# Binding a DinB-family helical surface: a nanobody interface, position by position

The target is a DinB family protein from Paenibacillaceae, possibly one domain of a longer chain. Proteins of this family are typically built around a bundle of helices. The binder is a nanobody, a single antibody domain that reaches its target mainly through three loops, CDR1 to CDR3. Everything here, structures and outcomes alike, is computed; nothing has been measured in the laboratory.

Target sequence: MDEIYFLRHYLSSLRYRCSKAILNAPSNYPNYELGNGVRTPIEILAHMSDVIRYAQSVFDNQVQLKKESGNWNDEVQTFFNELHNLDNLMKSNGIPNKDRIIEKLIQGPLSDAMTHVGQLSMIRRMAGDSIPGENFFIAEVKVE

Starting nanobody sequence: EVQLVESGGGLVQAGGSLRLSCVASGITLEDSFMAWYRQPPGNERDWVANILRERTDYADSVKGRFTVSRDNAKNTLYLQMNSLEPEDTATYYCWDEFRGIWGQGTLVTVSS

Predicted starting complex, target first:
Amino acid sequence: MDEIYFLRHYLSSLRYRCSKAILNAPSNYPNYELGNGVRTPIEILAHMSDVIRYAQSVFDNQVQLKKESGNWNDEVQTFFNELHNLDNLMKSNGIPNKDRIIEKLIQGPLSDAMTHVGQLSMIRRMAGDSIPGENFFIAEVKVE
Amino acid sequence: EVQLVESGGGLVQAGGSLRLSCVASGITLEDSFMAWYRQPPGNERDWVANILRERTDYADSVKGRFTVSRDNAKNTLYLQMNSLEPEDTATYYCWDEFRGIWGQGTLVTVSS
Repeated sequence: MDEIYFLRHYLSSLRYRCSKAILNAPSNYPNYELGNGVRTPIEILAHMSDVIRYAQSVFDNQVQLKKESGNWNDEVQTFFNELHNLDNLMKSNGIPNKDRIIEKLIQGPLSDAMTHVGQLSMIRRMAGDSIPGENFFIAEVKVE
Repeated sequence: EVQLVESGGGLVQAGGSLRLSCVASGITLEDSFMAWYRQPPGNERDWVANILRERTDYADSVKGRFTVSRDNAKNTLYLQMNSLEPEDTATYYCWDEFRGIWGQGTLVTVSS
């Protein structure tokens, strides 16, 4: 297995877990406020799109790093599109020949996005609509 | 049980048009985040388009030629493909983005 395959599997895992965190979200979820400077779910998802675009820029320096957010459904669709775009760049361009680029992608934007999925899941519970637990080790996550 | 069944594929000449259908059971497409993918012979699947509520988005390679639509009464997703090119030859799949469910696919062959 090669390094691109592992990164793309990580993207598939990110998509899978994000899907679980936001599926069937109730209408009070996207703008649910915890206070104390904590982002709302829609702001978290918009930020996740920003960090995925940053990862894309490693492969393509023409990528726009900031975009305007829309409503919740717009932001959901945008985030999944950014994951598709990153996956396509990995397939088409391969890993750039730069010092420690794989480690930087993992430690930076990919881990940022995954920690934010955890926040989305936590806020589901805090808004009174928790999601079922899952043993992700046995989940059937595939590079698609 | 969720099932997605594509149909409408076939042989078409370059410049022609085709409409693909994806009939869903076990889910309501109006409330679903749906996508079309295609797999060219000997290649990986490529994203083509998606739809969530009223918003549709397209891959650059098909923008302006392909249109996604949904008939909620028939619980059916459509892909209207116009100005077809040989590079559009692929098996086309319907995909439920959140649930991770594929249809069986329908083959589109575009001849020169």

Residues are numbered sequentially along each chain, not by an antibody scheme.

## The site and the starting contacts

The modelled site lies mostly on helices of the target. It combines a nonpolar patch (Ile22, Leu23, Val76, Phe80), a polar strip (Asn73, Gln77, Thr78, Asn81), one acid (Asp74) and several basic residues (Arg8, Arg15, Lys91).

The starting nanobody answers each part. Its Phe33 and Phe98 pack on the nonpolar patch, while Asn50, Leu52, Arg53, Arg55 and Asp57 of CDR2 cover the polar strip and its surroundings. Binder Glu97 pairs with the target's Arg15. From the framework, Glu44 and Asp46 form salt bridges with the target's Arg8 and Lys91, and Tyr37 and Trp47 meet its His84. This is the first working design.

## CDR2 along the polar strip

The first variant puts leucine in place of Arg55 in CDR2, and predicted affinity falls sharply. Arg55 forms a salt bridge with the target's Asp74, hydrogen bonds to Asp74, Gln77 and Thr78, and packs on Gln77. Leucine has no charge to offer the acid, a likely reason for the loss. The model finds no reliable placement for this variant, and the working design stands.

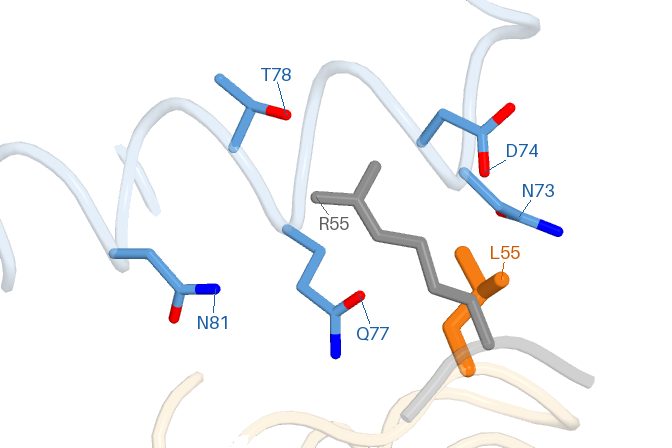
Leucine in place of Arg55, near target residues Asn73, Asp74, Gln77, Thr78 and Asn81; the old side chain is gray, the new one orange and the target's residues blue. Here and below, any dashes link polar atoms that lie close in one sampled model; the text follows the consensus of the predictions, so the two can differ.

The next variant carries three mutations: phenylalanine in place of Leu52, methionine in place of Arg55 and arginine in place of Glu97. Together they are predicted to be very harmful, and the working design is kept. Leu52 packs on the target's Asn73, Val76 and Gln77, and Glu97 bridges to Arg15. Arginine at 97 would set like charges against each other, which may contribute, but the three effects cannot be separated.

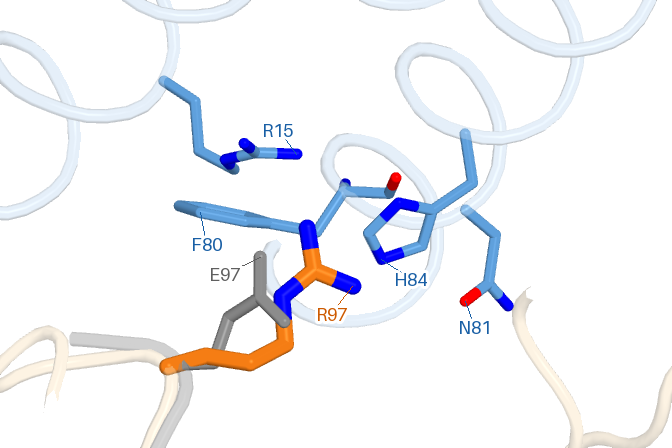
Arginine in place of Glu97, laid onto the earlier design's pose, with target residues Arg15, Phe80, Asn81 and His84.

Tyrosine in place of Arg53, also in CDR2, is expected to hurt badly. Both the old and the new side chain pack on the target's Asn73, so the contacts do not explain the drop. Arg53 remains in the working design.

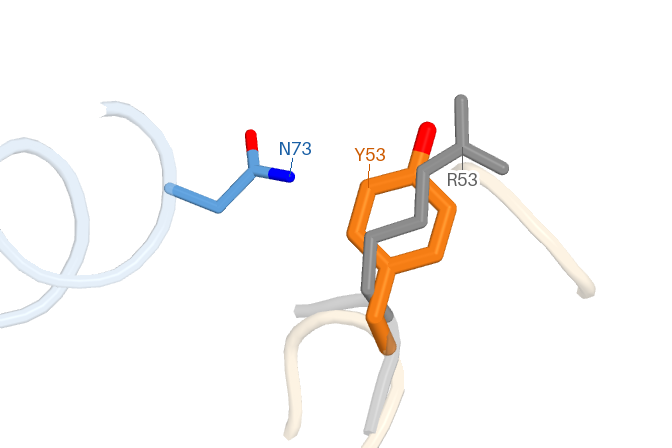
Tyrosine in place of Arg53, beside the target's Asn73.

Another triple variant has threonine in place of Arg55, valine in place of Thr56 and tyrosine in place of Phe98. It is a much poorer predicted binder and is set aside. Thr56 makes only slight contact with the target's Gln77, whereas Arg55 and Phe98 are both heavily engaged, Phe98 with Ser19, Ile22, Leu23, Val76 and Phe80. Threonine's lack of positive charge may matter here, though the set does not isolate it.

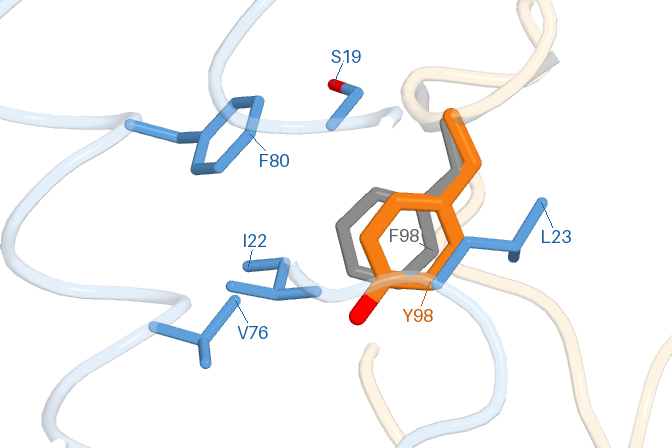
Tyrosine in place of Phe98, with target residues Ser19, Ile22, Leu23, Val76 and Phe80.

Three CDR2 mutations come next: aspartate in place of Asn50, glutamate in place of Leu52 and tyrosine in place of Asp57. Predicted affinity falls steeply, and none is carried forward. Asn50 and Asp57 both hydrogen bond to the target's Gln77 and Asn81, between which Leu52 adds nonpolar packing. A charged glutamate is probably a poor substitute for that packing, but blame cannot be assigned to one change.

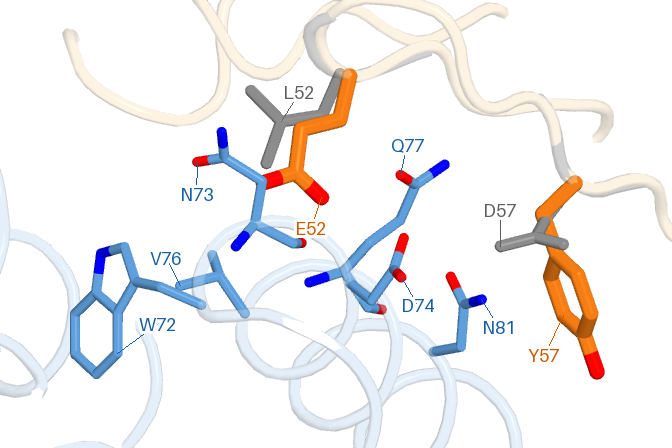
Glutamate in place of Leu52 and tyrosine in place of Asp57, laid onto the earlier design's pose, with target residues Trp72, Asn73, Asp74, Val76, Gln77 and Asn81.

## Glu97 and the target's Arg15

Serine in place of Glu97 in CDR3 is predicted to be severely harmful. Glu97 forms a salt bridge with the target's Arg15 and packs on its Phe80. Serine is smaller and uncharged, so it probably cannot replace the bridge; the variant has no dependable modelled pose. Glu97 stays.

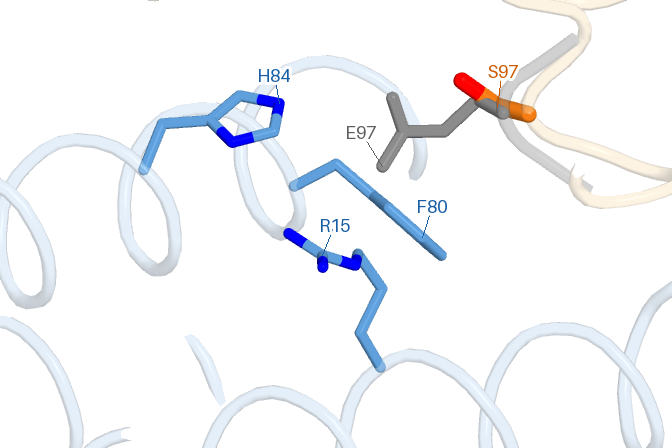
Serine in place of Glu97, laid onto the earlier design's pose, with target residues Arg15, Phe80 and His84.

Asparagine in place of Glu97 brings a similarly large predicted loss. This side chain is close to glutamate in size and still polar, but it is neutral. The likely inference is that the target's Arg15 calls for a negative charge, not merely a polar neighbor. The working design is unchanged.

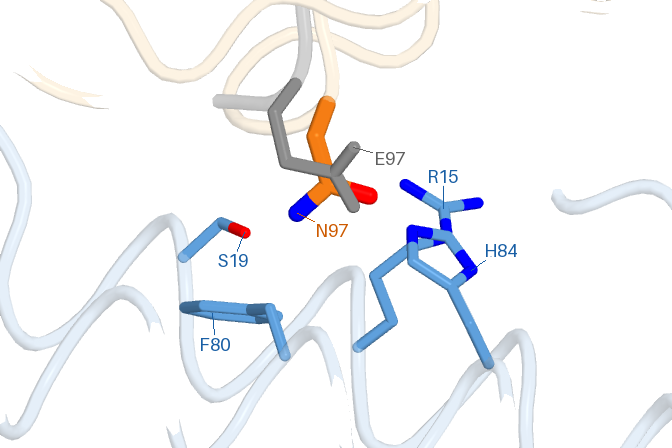
Asparagine in place of Glu97, with target residues Arg15, Ser19, Phe80 and His84.

A further variant combines methionine in place of Phe33, isoleucine in place of Leu52 and tyrosine in place of Glu97. As a set, they are expected to hurt greatly, and the working design remains as before. Phe33, in CDR1, packs on the target's Val76, Gln77 and Phe80. Methionine and isoleucine keep their positions nonpolar, while tyrosine removes the charge facing Arg15; that last change is a plausible contributor, not a proven one.

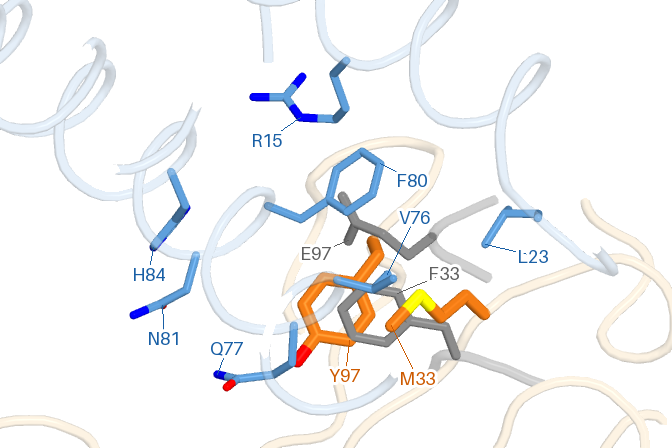
Tyrosine in place of Glu97 and methionine in place of Phe33, with target residues Arg15, Leu23, Val76, Gln77, Phe80, Asn81 and His84.

## CDR2 around Gln77

Glutamate in place of Ile51 is predicted to be harmful, though less drastically than the changes before it. Position 51 only grazes the target's Gln77, with either side chain. The visible difference is next door, where binder Leu52 loses its packing on Gln77, which may account for some of the decline. Ile51 is retained.

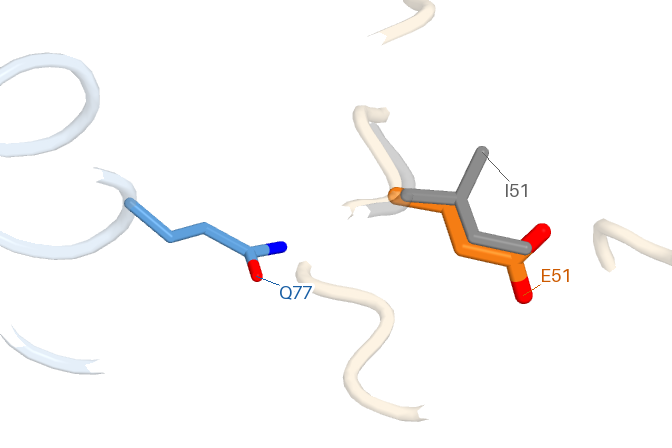
Glutamate in place of Ile51, beside the target's Gln77.

Tyrosine in place of Arg55 makes a far poorer predicted binder. It offers a large aromatic ring and a hydroxyl group, but no positive charge for the target's Asp74, which probably costs it the salt bridge. No trustworthy pose emerges to show what contacts it would make, and Arg55 is kept.

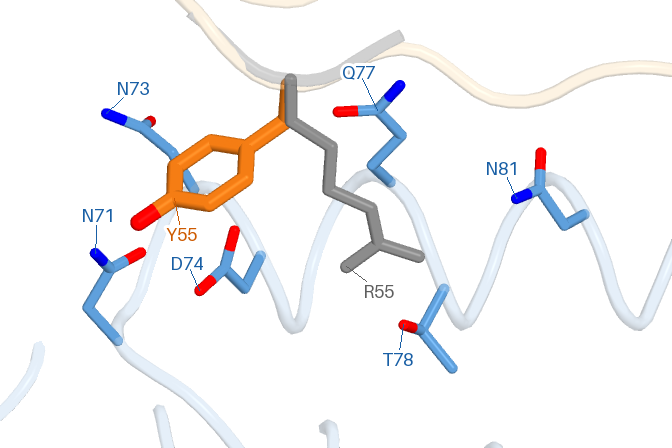
Tyrosine in place of Arg55, laid onto the earlier design's pose, with target residues Asn71, Asn73, Asp74, Gln77, Thr78 and Asn81.

## CDR3 on the nonpolar patch

With leucine in place of Phe98, predicted affinity rises, and this variant becomes the working design. Leucine still packs on the target's Ser19, Ile22, Leu23 and Phe80, giving up only Val76, while the neighboring binder residue Arg99 now packs on Leu23. A smaller nonpolar side chain seems to suit the patch better than the aromatic ring.

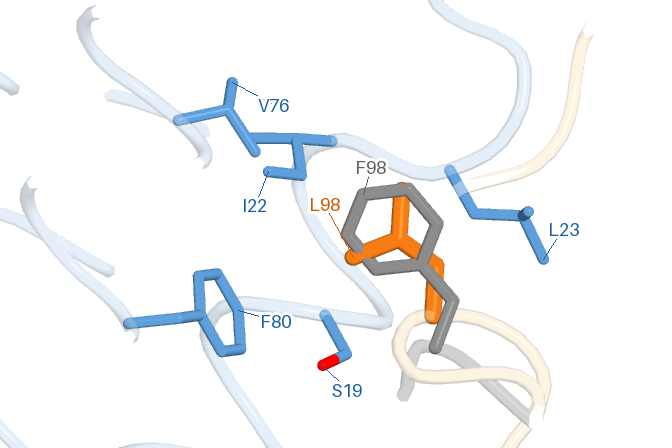
Leucine in place of Phe98, with target residues Ser19, Ile22, Leu23, Val76 and Phe80.

From this new working design, one variant puts aspartate in place of Glu97, phenylalanine in place of Leu98 and lysine in place of Arg99. The combination is predicted to be highly damaging and goes no further. Aspartate preserves the negative charge but is shorter than glutamate, so it may reach the target's Arg15 less well. Because all three mutations arrive together, that remains a suggestion.

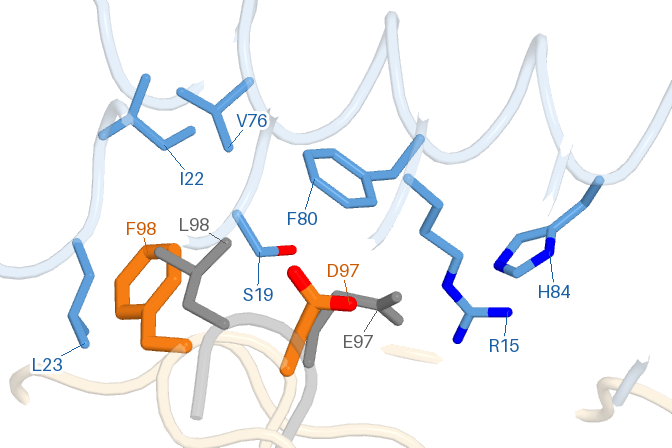
Aspartate in place of Glu97 and phenylalanine in place of Leu98, laid onto the earlier design's pose, with target residues Arg15, Ser19, Ile22, Leu23, Val76, Phe80 and His84.

Another variant places aspartate at Asn50, glutamate at Arg55 and aspartate at Leu98. A large drop in predicted affinity follows, and the working design holds. Arg55 does sit near a like charge, the target's Lys66, but it also pairs with Asp74. Glutamate would turn that attraction into repulsion, one possible cause among three simultaneous changes.

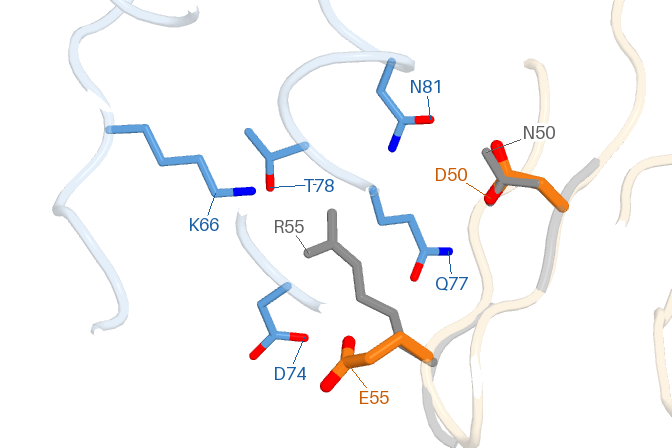
Glutamate in place of Arg55 and aspartate in place of Asn50, laid onto the earlier design's pose, with target residues Lys66, Asp74, Gln77, Thr78 and Asn81.

Next come valine in place of Leu52, tyrosine in place of Glu97 and methionine in place of Leu98. The trio is expected to hurt severely and is not adopted. Valine and methionine remain nonpolar, but tyrosine again leaves the target's Arg15 without an acidic partner. That may weigh heavily, although the trio cannot show it alone.

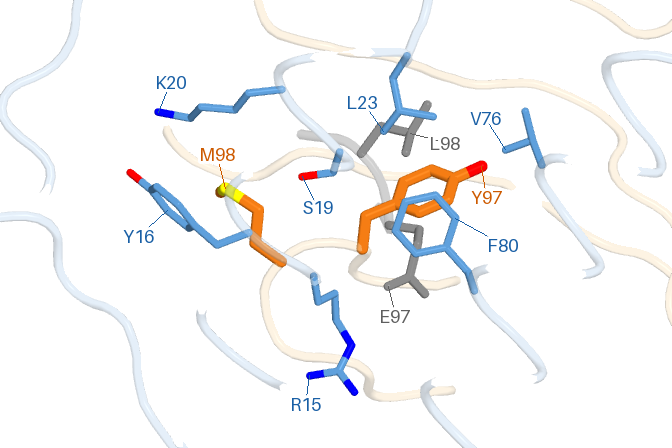
Tyrosine in place of Glu97 and methionine in place of Leu98, with target residues Arg15, Tyr16, Ser19, Lys20, Leu23, Val76 and Phe80.

Tyrosine in place of Leu52, serine in place of Asp57 and glycine in place of Leu98 are then tried together. The result is a markedly worse predicted binder, so the working design survives intact. Glycine has no side chain with which to cover the target's Ser19, Ile22, Leu23 and Phe80, a likely part of the problem; the shares of the other two are unknown.

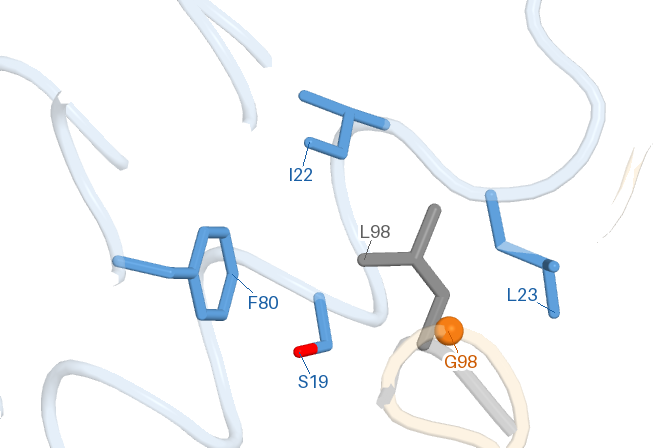
Glycine in place of Leu98, laid onto the earlier design's pose, with target residues Ser19, Ile22, Leu23 and Phe80.

## CDR2 and CDR3 together

One variant joins aspartate in place of Arg53, alanine in place of Asp57 and lysine in place of Arg99. Predicted affinity rises, and all three mutations enter the working design. Asp53 keeps the packing on the target's Asn73 and adds a hydrogen bond to it, a plausible gain. Ala57 gives up hydrogen bonds to Gln77 and Asn81, and Lys99 merely skims Leu23, where Arg99 had packed. Binder Tyr37 now packs on His84, while Asn50 loses packing on Gln77 and Leu98 loses packing on Leu23. Which mutation helps, and by how much, is unresolved.

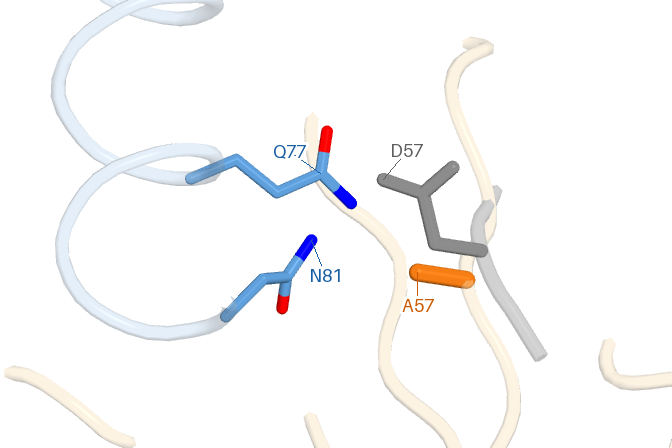
Alanine in place of Asp57, with target residues Gln77 and Asn81.

Tryptophan in place of Glu97 is predicted to be profoundly harmful. Its large aromatic ring brings bulk but no negative charge for the target's Arg15, the likely weakness. The model again settles on no convincing pose, and Glu97 is kept.

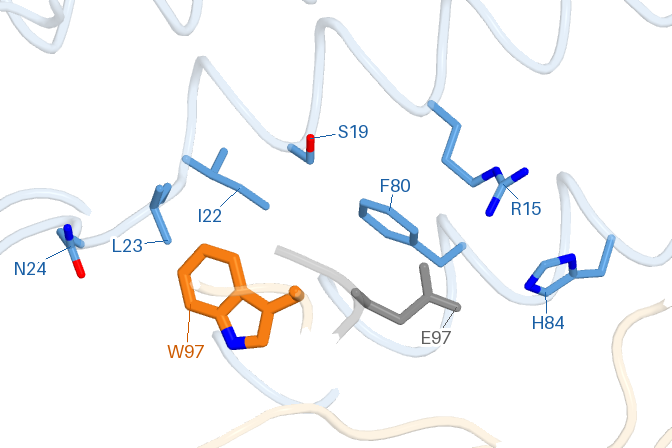
Tryptophan in place of Glu97, laid onto the earlier design's pose, with target residues Arg15, Ser19, Ile22, Leu23, Asn24, Phe80 and His84.

The best design overall is therefore the working design with Asp53, Ala57, Leu98 and Lys99. It is a far better predicted binder than the starting nanobody, and its modelled interface is confident.

Final nanobody sequence: EVQLVESGGGLVQAGGSLRLSCVASGITLEDSFMAWYRQPPGNERDWVANILDERTAYADSVKGRFTVSRDNAKNTLYLQMNSLEPEDTATYYCWDELKGIWGQGTLVTVSS

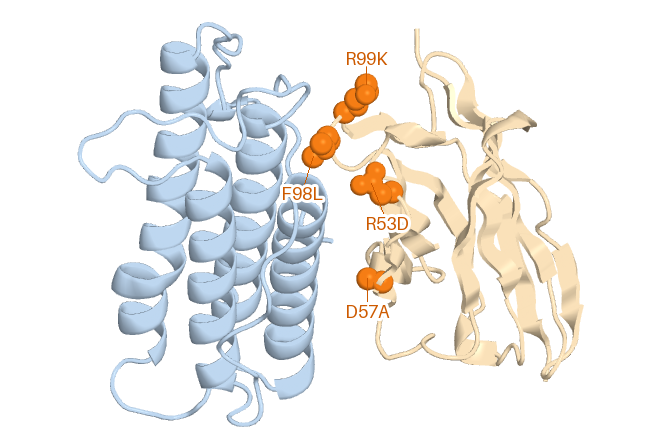
The whole final complex, with the target in pale blue, the binder in pale orange and the side chains that differ from the start as orange spheres.

## What this target wants from a binder

The predictions favor a glutamate at binder position 97, facing the target's Arg15. Neutral serine, asparagine and tryptophan each bring a large predicted loss on their own. Arginine, tyrosine and aspartate appear only in unsuccessful combinations, so the case against them, aspartate especially, is less certain.

Position 55 favors arginine, which engages Asp74, Gln77 and Thr78 on the target. Leucine and tyrosine fail there singly; methionine, threonine and glutamate fail in company. Position 98 favors a nonpolar side chain of moderate size, with leucine predicted better than phenylalanine in the one direct comparison. Tyrosine, aspartate, methionine and glycine were seen there only within poor sets.

Leu52 and Phe33 supply nonpolar packing around Val76 and Gln77. Every replacement tried at either position belongs to a failed combination, so keeping them is prudent rather than proven. The same caution covers aspartate at position 50. Ile51 is best left alone, since glutamate there is predicted to hurt.

Position 53 accepts aspartate within a helpful set, whereas tyrosine alone is harmful for reasons the contacts do not reveal. Asp57 appears dispensable in that same set, despite its hydrogen bonds, and lysine is tolerated at 99. The framework acids Glu44 and Asp46, facing Arg8 and Lys91, were never varied; their charges suit the site, but their importance is untested.

In short, the predictions favor matching charge at Arg15 and Asp74, keeping compact nonpolar cover over the patch between them, and avoiding changes that strip either charge away.